Side-chain replacements in a nanobody against a STAS domain-containing protein

The target is a STAS domain-containing protein from Actinomycetes.

Target sequence: MLPLTDRPGWRAAGEISLLTRPAWERTLDRLARSDEETCHLELSAVTFVDVAGVSALAMTAQGLPQGRRIVLEEPPDTLRRVLDMFWPDLLSVEVMGR

Starting nanobody, numbered sequentially along the chain: EVQLVESGGGLVQPGRSLTLSCAASGFVSSDDVMGWYRQAPGKQRELVAAIFQSNTYNADSVKGRFTISRDNAKNSIYLQMNSLRPEDTALYYCALDKYFSFGGDSDENIYWGQGTQVTVSS

Modelled complex:
């Protein structure tokens, strides 16, 4: 996970899976603790995400204070499909690209 | 390595209810997505409902009438089908999905049960 240089947020790469779950959850925790109104997750280099990884993101977004937003940049298709199926009303998350 | 056994199908009159059950055994995890598909004669198999932990999905055609649920202690899912209509007549399959193929263009990574017939007729 690398901080973005031109906007608040982080870039992820590789797999979001059981083996990488702790690093993913730490990034989500940092995002949730941020004072920024909008944080970005750049996901164009993510090659795989499991449903539990998407669930962690969705639950983090559900727990954000009102007015907070997460922008997902270029997520894998699977991530978008899982959100659409199980969290269709998640207003604090916006998907960009793809 | 995953076995799925459905039960609860039958012949019922329109407006009645049925509960389908599916017991999973073998290589099963609480992180697996499970669900119900159905296939009517001459139609493509379609996803009816899915569940991941406490989160559920229902197809638009059954929203408000069907409810999926899960009992983790028994590795089982259920489909409560209320207000049944003739168009609900189909072979209903329990499915388990480890790589999230549900609702997509491919079902190649889905484990299937044998199916249980539901017939809604006067």
């Amino acid at each position: 996970m690398l901080p973005l240089t031109d906007r608040p947020g982080w870039r992820a790469a590789g797999e979001i899976s059981l083996l990488t779950r702790p690093a993913w959850e730490r990034t989500l925790d940092r995002l949730a603790r941020s004072d920024e109104e909008t944080c970005h997750l750049e996901l164009s280099a993510v090659t795989f995400v499991d449903v539990a990884g998407v669930s962690a993101l969705a639950m983090t977004a559900q727990g954000l204070p009102q007015g907070r937003r997460i922008v997902l940049e270029e997520p894998p298709d699977t991530l978008r499909r899982v959100l659409d199926m199980f969290w269709p009303d998640l207003l604090s998350v916006e998907v960009m690209g793809r | 390595e995953v076995q799925l056994v459905e039960s609860g199908g039958g012949l019922v009159q329109p407006g009645r209810s049925l509960t389908l059950s599916c017991a999973a055994s073998g290589f099963v995890s609480s992180d697996d997505v499970m669900g119900w598909y159905r296939q009517a004669p001459g139609k493509q198999r379609e996803l009816v409902a899915a569940i991941f932990q406490s989160n559920t999905y229902n197809a638009d055609s059954v929203k408000g009438r069907f409810t999926i649920s899960r009992d983790n202690a028994k590795n089982s899912i259920y489909l409560q089908m209320n207000s049944l209509r003739p168009e609900d007549t189909a072979l209903y399959y329990c499915a388990l999905d480890k790589y999230f193929s549900f609702g997509g263009d491919s079902d190649e990574n889905i484990y299937w049960g044998q199916g249980t017939q539901v017939t809604v007729s006067s």

All structures and binding changes described here are computational predictions, not experimental observations.

1. Binder D105, in CDR3, makes no lasting contact with the target. With the starting design as the reference, is D105S positive, negative or null for predicted affinity? Null, most likely, so the replacement is not kept. Serine finds no steady partner either, which suggests that the negative charge here matters little to the interface.

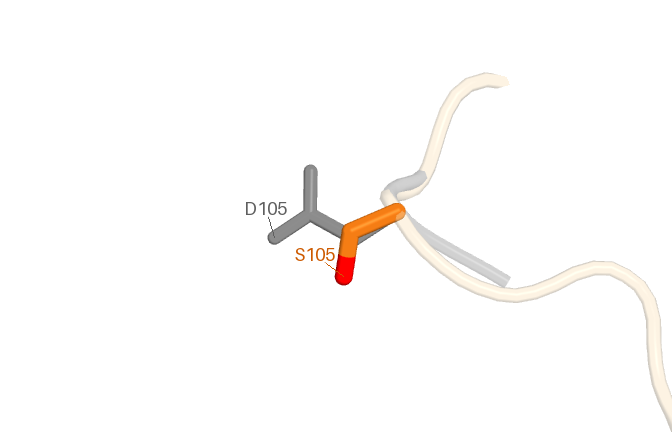
Close-up of D105S, with the old side chain gray and the new one orange; target residues, otherwise blue, are too distant to be drawn. These views use one predicted model apiece and draw its polar contacts as dashes; a bond that most other predictions lack is treated as absent in the text.

2. In CDR2, binder N55 rests against target F86 and W87 and hydrogen-bonds to W87. Can the N55D mutant out-bind the reference? No, it is predicted to fall far short. The mutant cannot be placed reliably on the target, so its contacts are unknown. Aspartate is nearly the same shape as asparagine, making a negative charge beside two aromatic rings the likely problem.

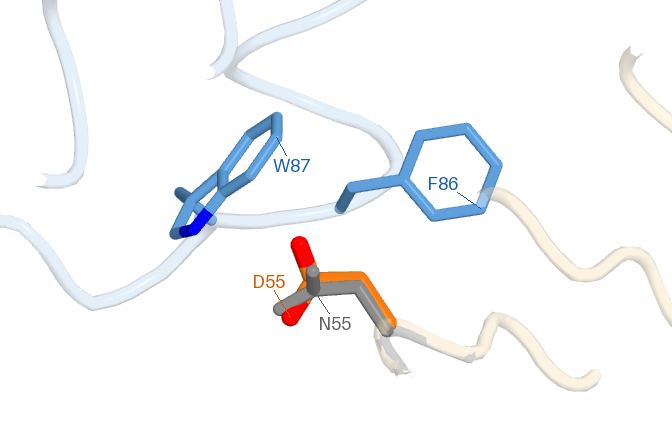
N55D laid onto the reference pose, with target F86 and W87.

3. Binder Y57, also in CDR2, lies against target M85 and F86. Would Y57V be a step backward? Yes, predicted binding worsens greatly, and Y57 stays. No dependable bound arrangement emerges. A short, branched valine probably cannot cover this hydrophobic patch as the broad tyrosine ring does.

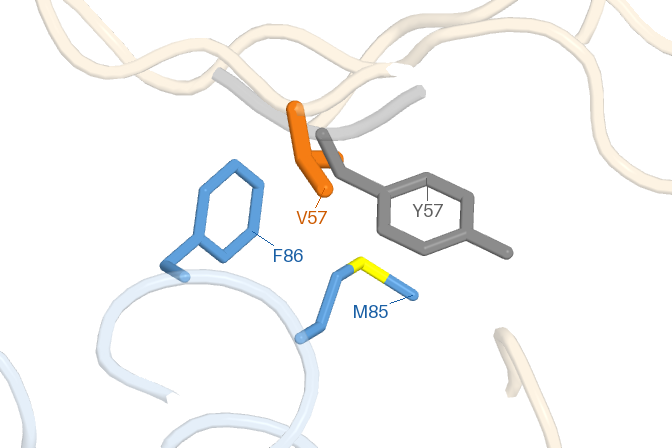
Y57V beside target M85 and F86.

4. Binder V33, in CDR1, nestles against target V51 and F86. What does V33A do to complex formation? Complex formation is predicted to be disfavoured. Alanine only grazes target V51, and target R81 loses both its packing with binder F100 and its hydrogen bond to the backbone of binder F102. Valine seems to fill a hydrophobic space in a way that also helps seat CDR3.

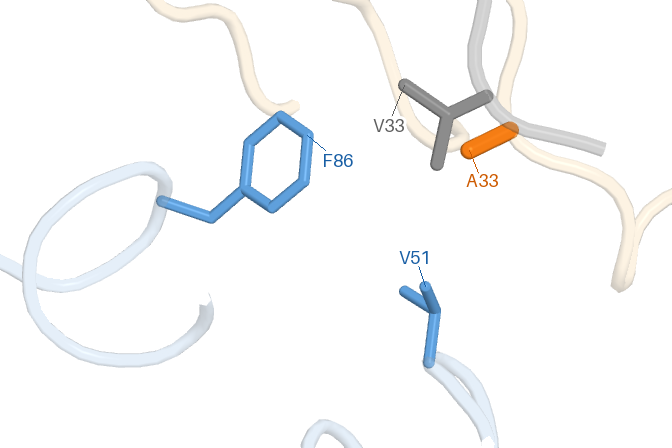
V33A with target V51 and F86.

5. V33P puts proline in place of the same binder valine, the one touching target V51 and F86. Is this positive, negative or null for predicted affinity? Strongly negative, most likely. Proline keeps target V51 but not F86. Binder L47, Q53 and F100 gain contacts with target M85, S55 and V54, respectively, while binder F52 loses target S55 and binder F100 loses target R81 and M85. The rigid proline ring may reseat the loops at the cost of more valuable packing.

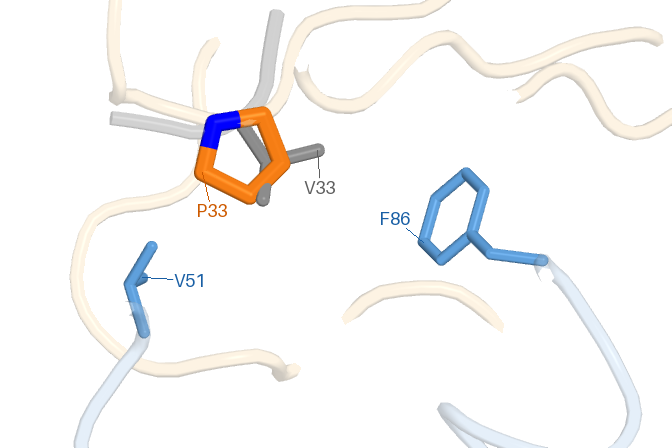
V33P with target V51 and F86.

6. N55R gives a long, positively charged side chain to the CDR2 position that touches target F86 and hydrogen-bonds to target W87. Can this mutant out-bind the reference? Yes, it is predicted to, and it becomes the new reference. Arginine still lies against both aromatic residues, but its hydrogen bond goes to the backbone of target F86. Its length and flat guanidinium group probably let it cover the rings while donating a hydrogen bond to the main chain.

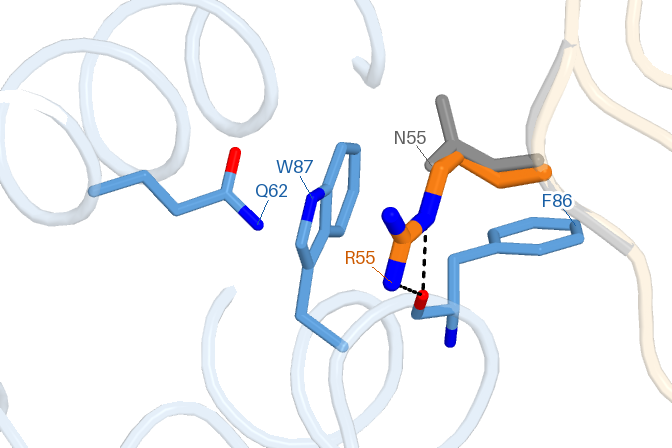
N55R with target Q62, F86 and W87.

7. Binder D31, in CDR1, only brushes target A52. Would D31I be a step backward from the reference, which now carries R55? Yes, modelled binding worsens sharply. Isoleucine does settle against target A52, and binder L47 gains target M85, but binder Y99 parts from target F48. The added bulk may disturb the fit elsewhere, so a new hydrophobic contact need not be a net gain.

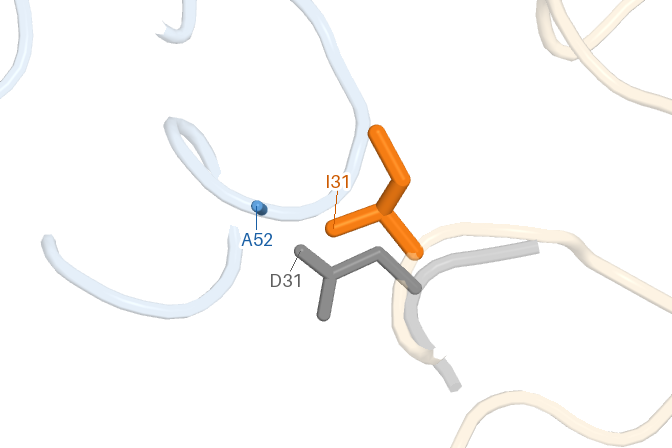
D31I beside target A52.

8. Binder I51, in CDR2, has only glancing contact with target F86. How does I51Q affect complex formation? It is predicted to leave complex formation essentially unaffected, and the reference stands. Glutamine touches target F86 just as lightly. With so little of the residue engaged, the change from hydrophobic to polar apparently makes little difference.

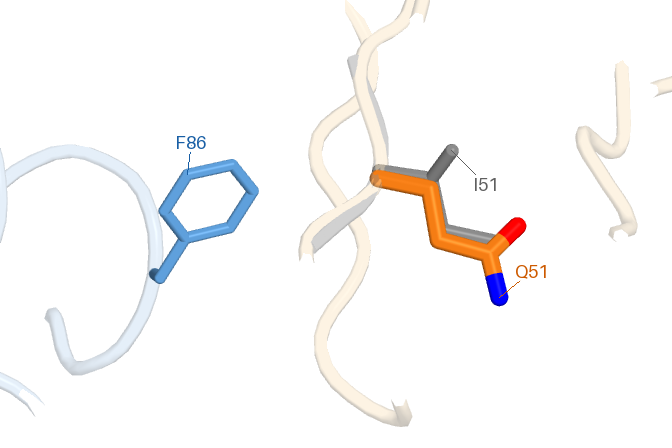
I51Q beside target F86.

9. In CDR3, binder F102 hydrogen-bonds through its backbone to target R81. Does F102Y rate as positive, negative or null for predicted affinity? Most likely negative, by a wide margin. The nanobody shifts on the target, tyrosine holds no steady contact, and binder F100 loses target T78. The added hydroxyl may favour a different placement of the loop, which would explain how a side-chain replacement costs a backbone bond.

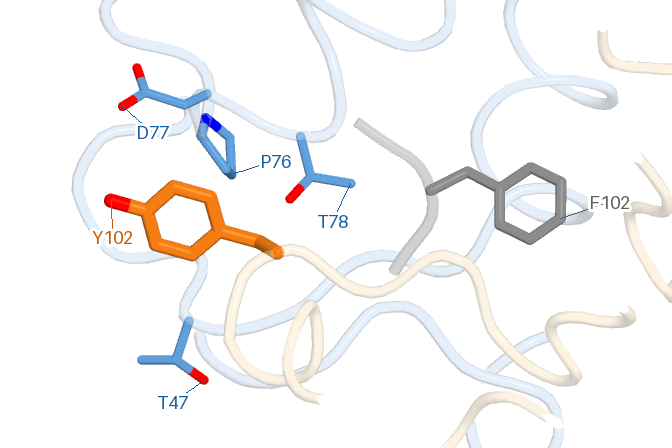
F102Y, with the reference laid onto the mutant's pose, near target T47, P76, D77 and T78.

10. Binder R55 lies along target F86 and W87 and hydrogen-bonds to the F86 backbone. Can the R55Y mutant out-bind the reference? No, its computed binding falls well short. Tyrosine keeps contact with both rings, but the hydrogen bond disappears and binder V33 loses target F86. Aromatic packing alone appears to be a poor substitute for arginine's combination of packing and hydrogen bonding.

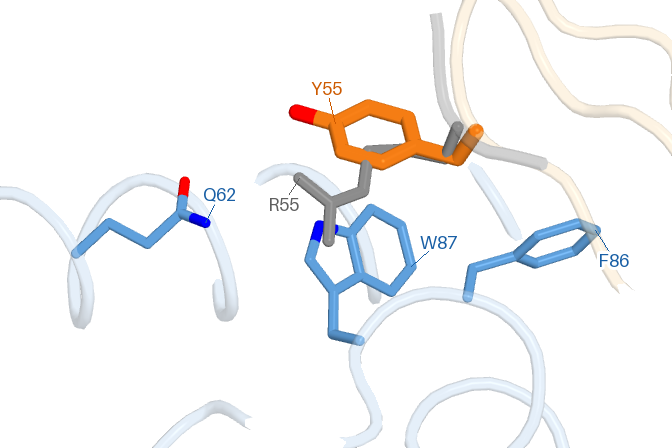
R55Y with target Q62, F86 and W87.

11. F102M puts a flexible, unbranched side chain on the CDR3 residue whose backbone bonds to target R81. Would this be a step backward for the binder? No, it is a predicted step forward, and the reference now carries both R55 and M102. Methionine makes the same backbone bond, so the contacts do not explain the gain. Possibly it fits the bound loop more easily than a rigid ring does.

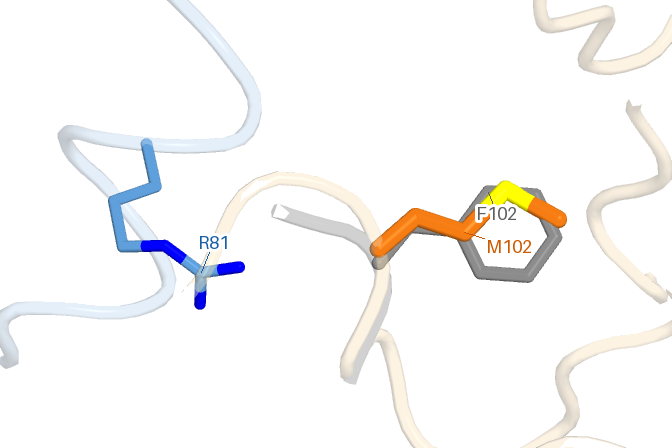
F102M beside target R81.

12. Binder F100, in CDR3, sits among target V51, T78, R81, V82 and M85, and its backbone hydrogen-bonds to R81. What does F100R mean for complex formation? Complex formation is predicted to be heavily disfavoured. The nanobody docks differently, with the arginine against target M59 and W87 and hydrogen-bonded to target Q62. The original pocket is largely hydrophobic and bordered by the positive charge of target R81, so it probably cannot accept another cation.

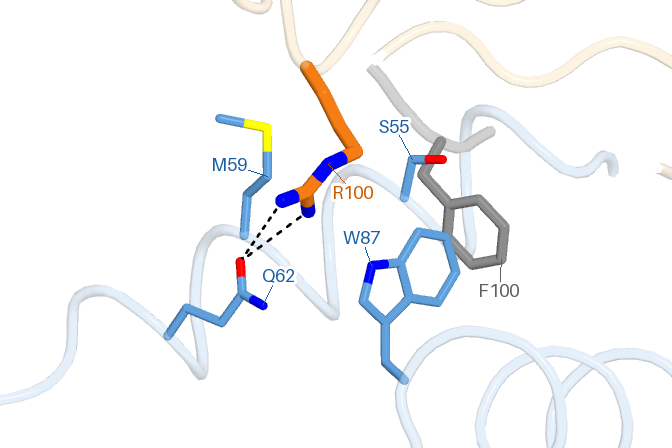
F100R, with the reference laid onto the mutant's pose, near target S55, M59, Q62 and W87.

13. R55N restores the starting asparagine, removing the binder arginine that contacts target F86 and W87 and bonds to the F86 backbone. With M102 in place, is this positive, negative or null for predicted affinity? Very negative, most likely. The mutant has no trustworthy docked position, even though N55 made defined contacts in the starting design. This supports the value of arginine and hints that the benefit of M102 may depend on it.

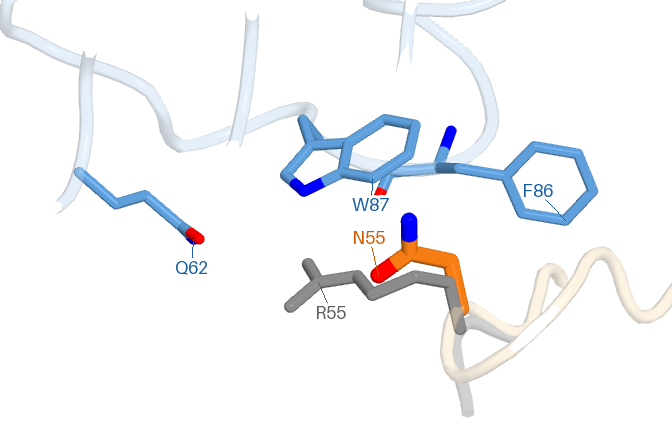
R55N laid onto the reference pose, with target Q62, F86 and W87.

14. F100T puts a small polar residue in place of the binder ring lodged among target V51, T78, R81, V82 and M85. Can this mutant out-bind the reference? No, it is expected to bind far more weakly. The predicted complex is too uncertain for contacts to be read, but threonine presumably lacks the size and hydrophobic surface to fill the pocket.

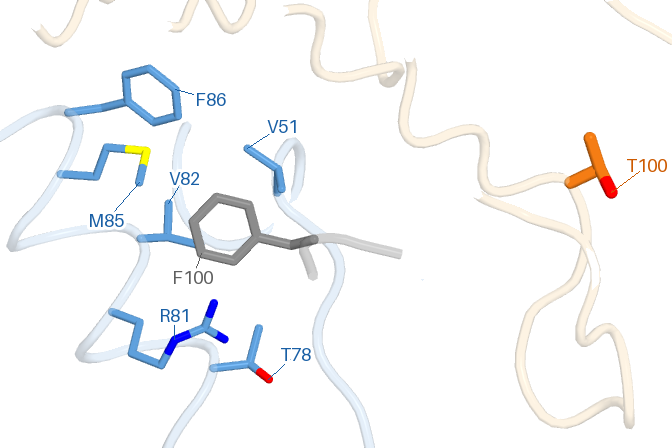
F100T laid onto the reference pose, with target V51, T78, R81, V82, M85 and F86.

15. I51V shortens by one carbon the binder isoleucine that skims target F86. Would that be a step backward? No, in the prediction it is more like standing still, and I51 is retained. Valine makes the same faint contact. Since glutamine is also tolerated, this side chain seems to contribute little to recognition.

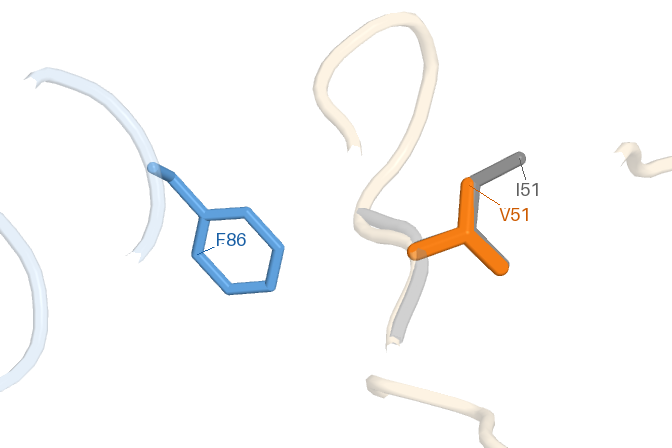
I51V beside target F86.

16. Binder G103, in CDR3, lightly touches target R81 and M85. How does G103L affect complex formation? Complex formation is predicted to be strongly disfavoured. Leucine finds no stable partner, and target R81 loses its hydrogen bonds to the backbones of binder F100 and M102, along with its packing against F100. Binder D31 gains a salt bridge to target R21 and contact with target A52, but these do not compensate. Glycine's small size or backbone freedom probably lets the loop lie close to target R81.

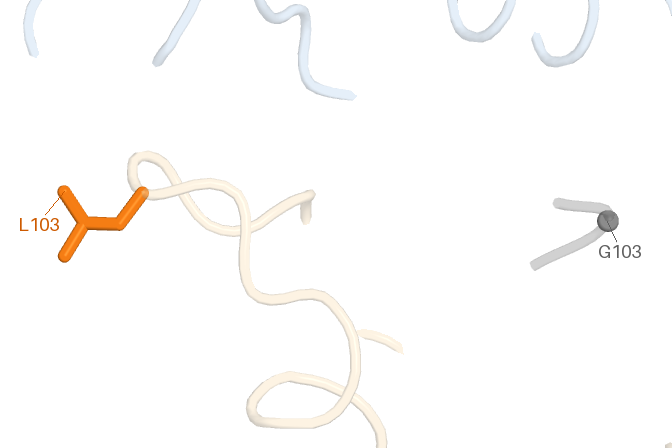
G103L, with the reference laid onto the mutant's pose and no target residue near enough to be drawn.

17. Binder T56, in CDR2, makes marginal contact with target M85 and F86. Is T56S positive, negative or null for predicted affinity? Null, most likely, and the reference is unchanged. Serine keeps both light contacts, so threonine's methyl group seems dispensable. Binder Y99 loses target F48 without evident cost, which suggests that the same loss does not by itself explain the D31I result.

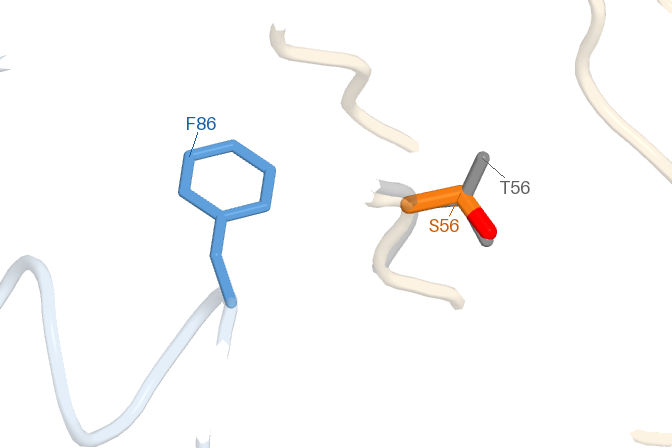
T56S beside target F86.

18. In the present reference, binder Y57 leans on target M85. Can a Y57V mutant out-bind the reference now that R55 and M102 are present? No, it is again predicted to fall far short. This time the complex can be read: valine still reaches target M85, but binder A50 loses target F86. The tyrosine ring may therefore support the surrounding CDR2 packing as well as making its own contact.

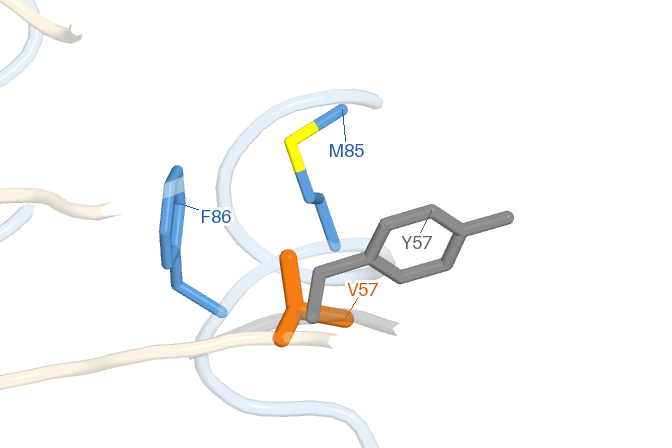
Y57V with target M85 and F86.

19. F100Y adds a hydroxyl to the binder residue that fits against target V51, T78, R81, V82 and M85 and bonds through its backbone to R81. Would this be a step backward? Yes, predicted binding worsens severely. The nanobody shifts, tyrosine retains only target V51 and V82, and the backbones of binder residues 100 and 102 both let go of target R81. The pocket probably offers neither room nor a polar partner for the hydroxyl.

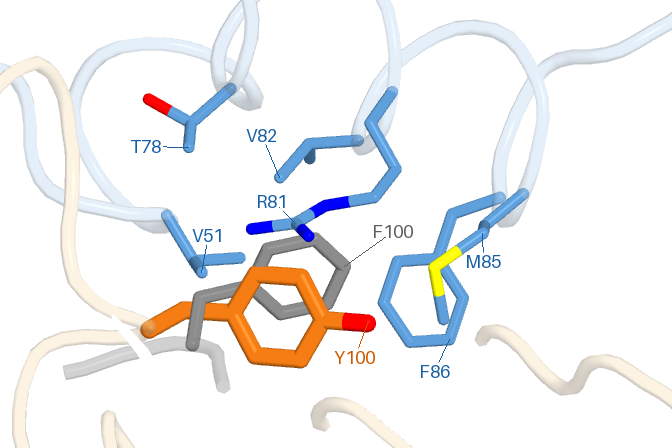
F100Y with target V51, T78, R81, V82, M85 and F86.

The best design overall carries N55R and F102M. It is predicted to bind better than the starting nanobody, and its interface is modelled with confidence.

Final sequence: EVQLVESGGGLVQPGRSLTLSCAASGFVSSDDVMGWYRQAPGKQRELVAAIFQSRTYNADSVKGRFTISRDNAKNSIYLQMNSLRPEDTALYYCALDKYFSMGGDSDENIYWGQGTQVTVSS

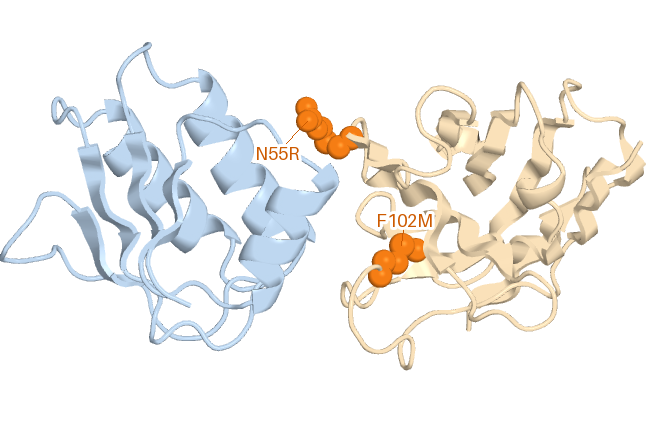
The whole final complex, with the target pale blue, the binder pale orange and the side chains that differ from the start as orange spheres.

The predictions favour a binder that covers the target's hydrophobic, mostly helical surface and secures it with hydrogen bonds involving the backbone. In CDR3, they call for phenylalanine at 100 to fill the pocket formed by target V51, T78, R81, V82 and M85. Methionine is preferred at 102 and glycine at 103, in a loop that presents the backbones of residues 100 and 102 to target R81.

Around target F86, the favoured binder residues are valine at 33, a tyrosine at 57 that rests on target M85, and an arginine at 55 that combines packing against target F86 and W87 with a bond to the F86 backbone. Binder A50 and F52 also contact this surface, and binder Y99 reaches target F48, though no mutant tests alternatives to them. Binder positions 51, 56 and 105 tolerate the replacements tried but offer no predicted gain.

The predictions argue against shrinking binder residues 33 or 57, and against proline at 33, isoleucine at 31, leucine at 103, or an acidic or aromatic residue at 55. They also disfavour charged or small polar side chains at 100. Even tyrosine for phenylalanine, usually a conservative replacement, is predicted to be costly at both 100 and 102.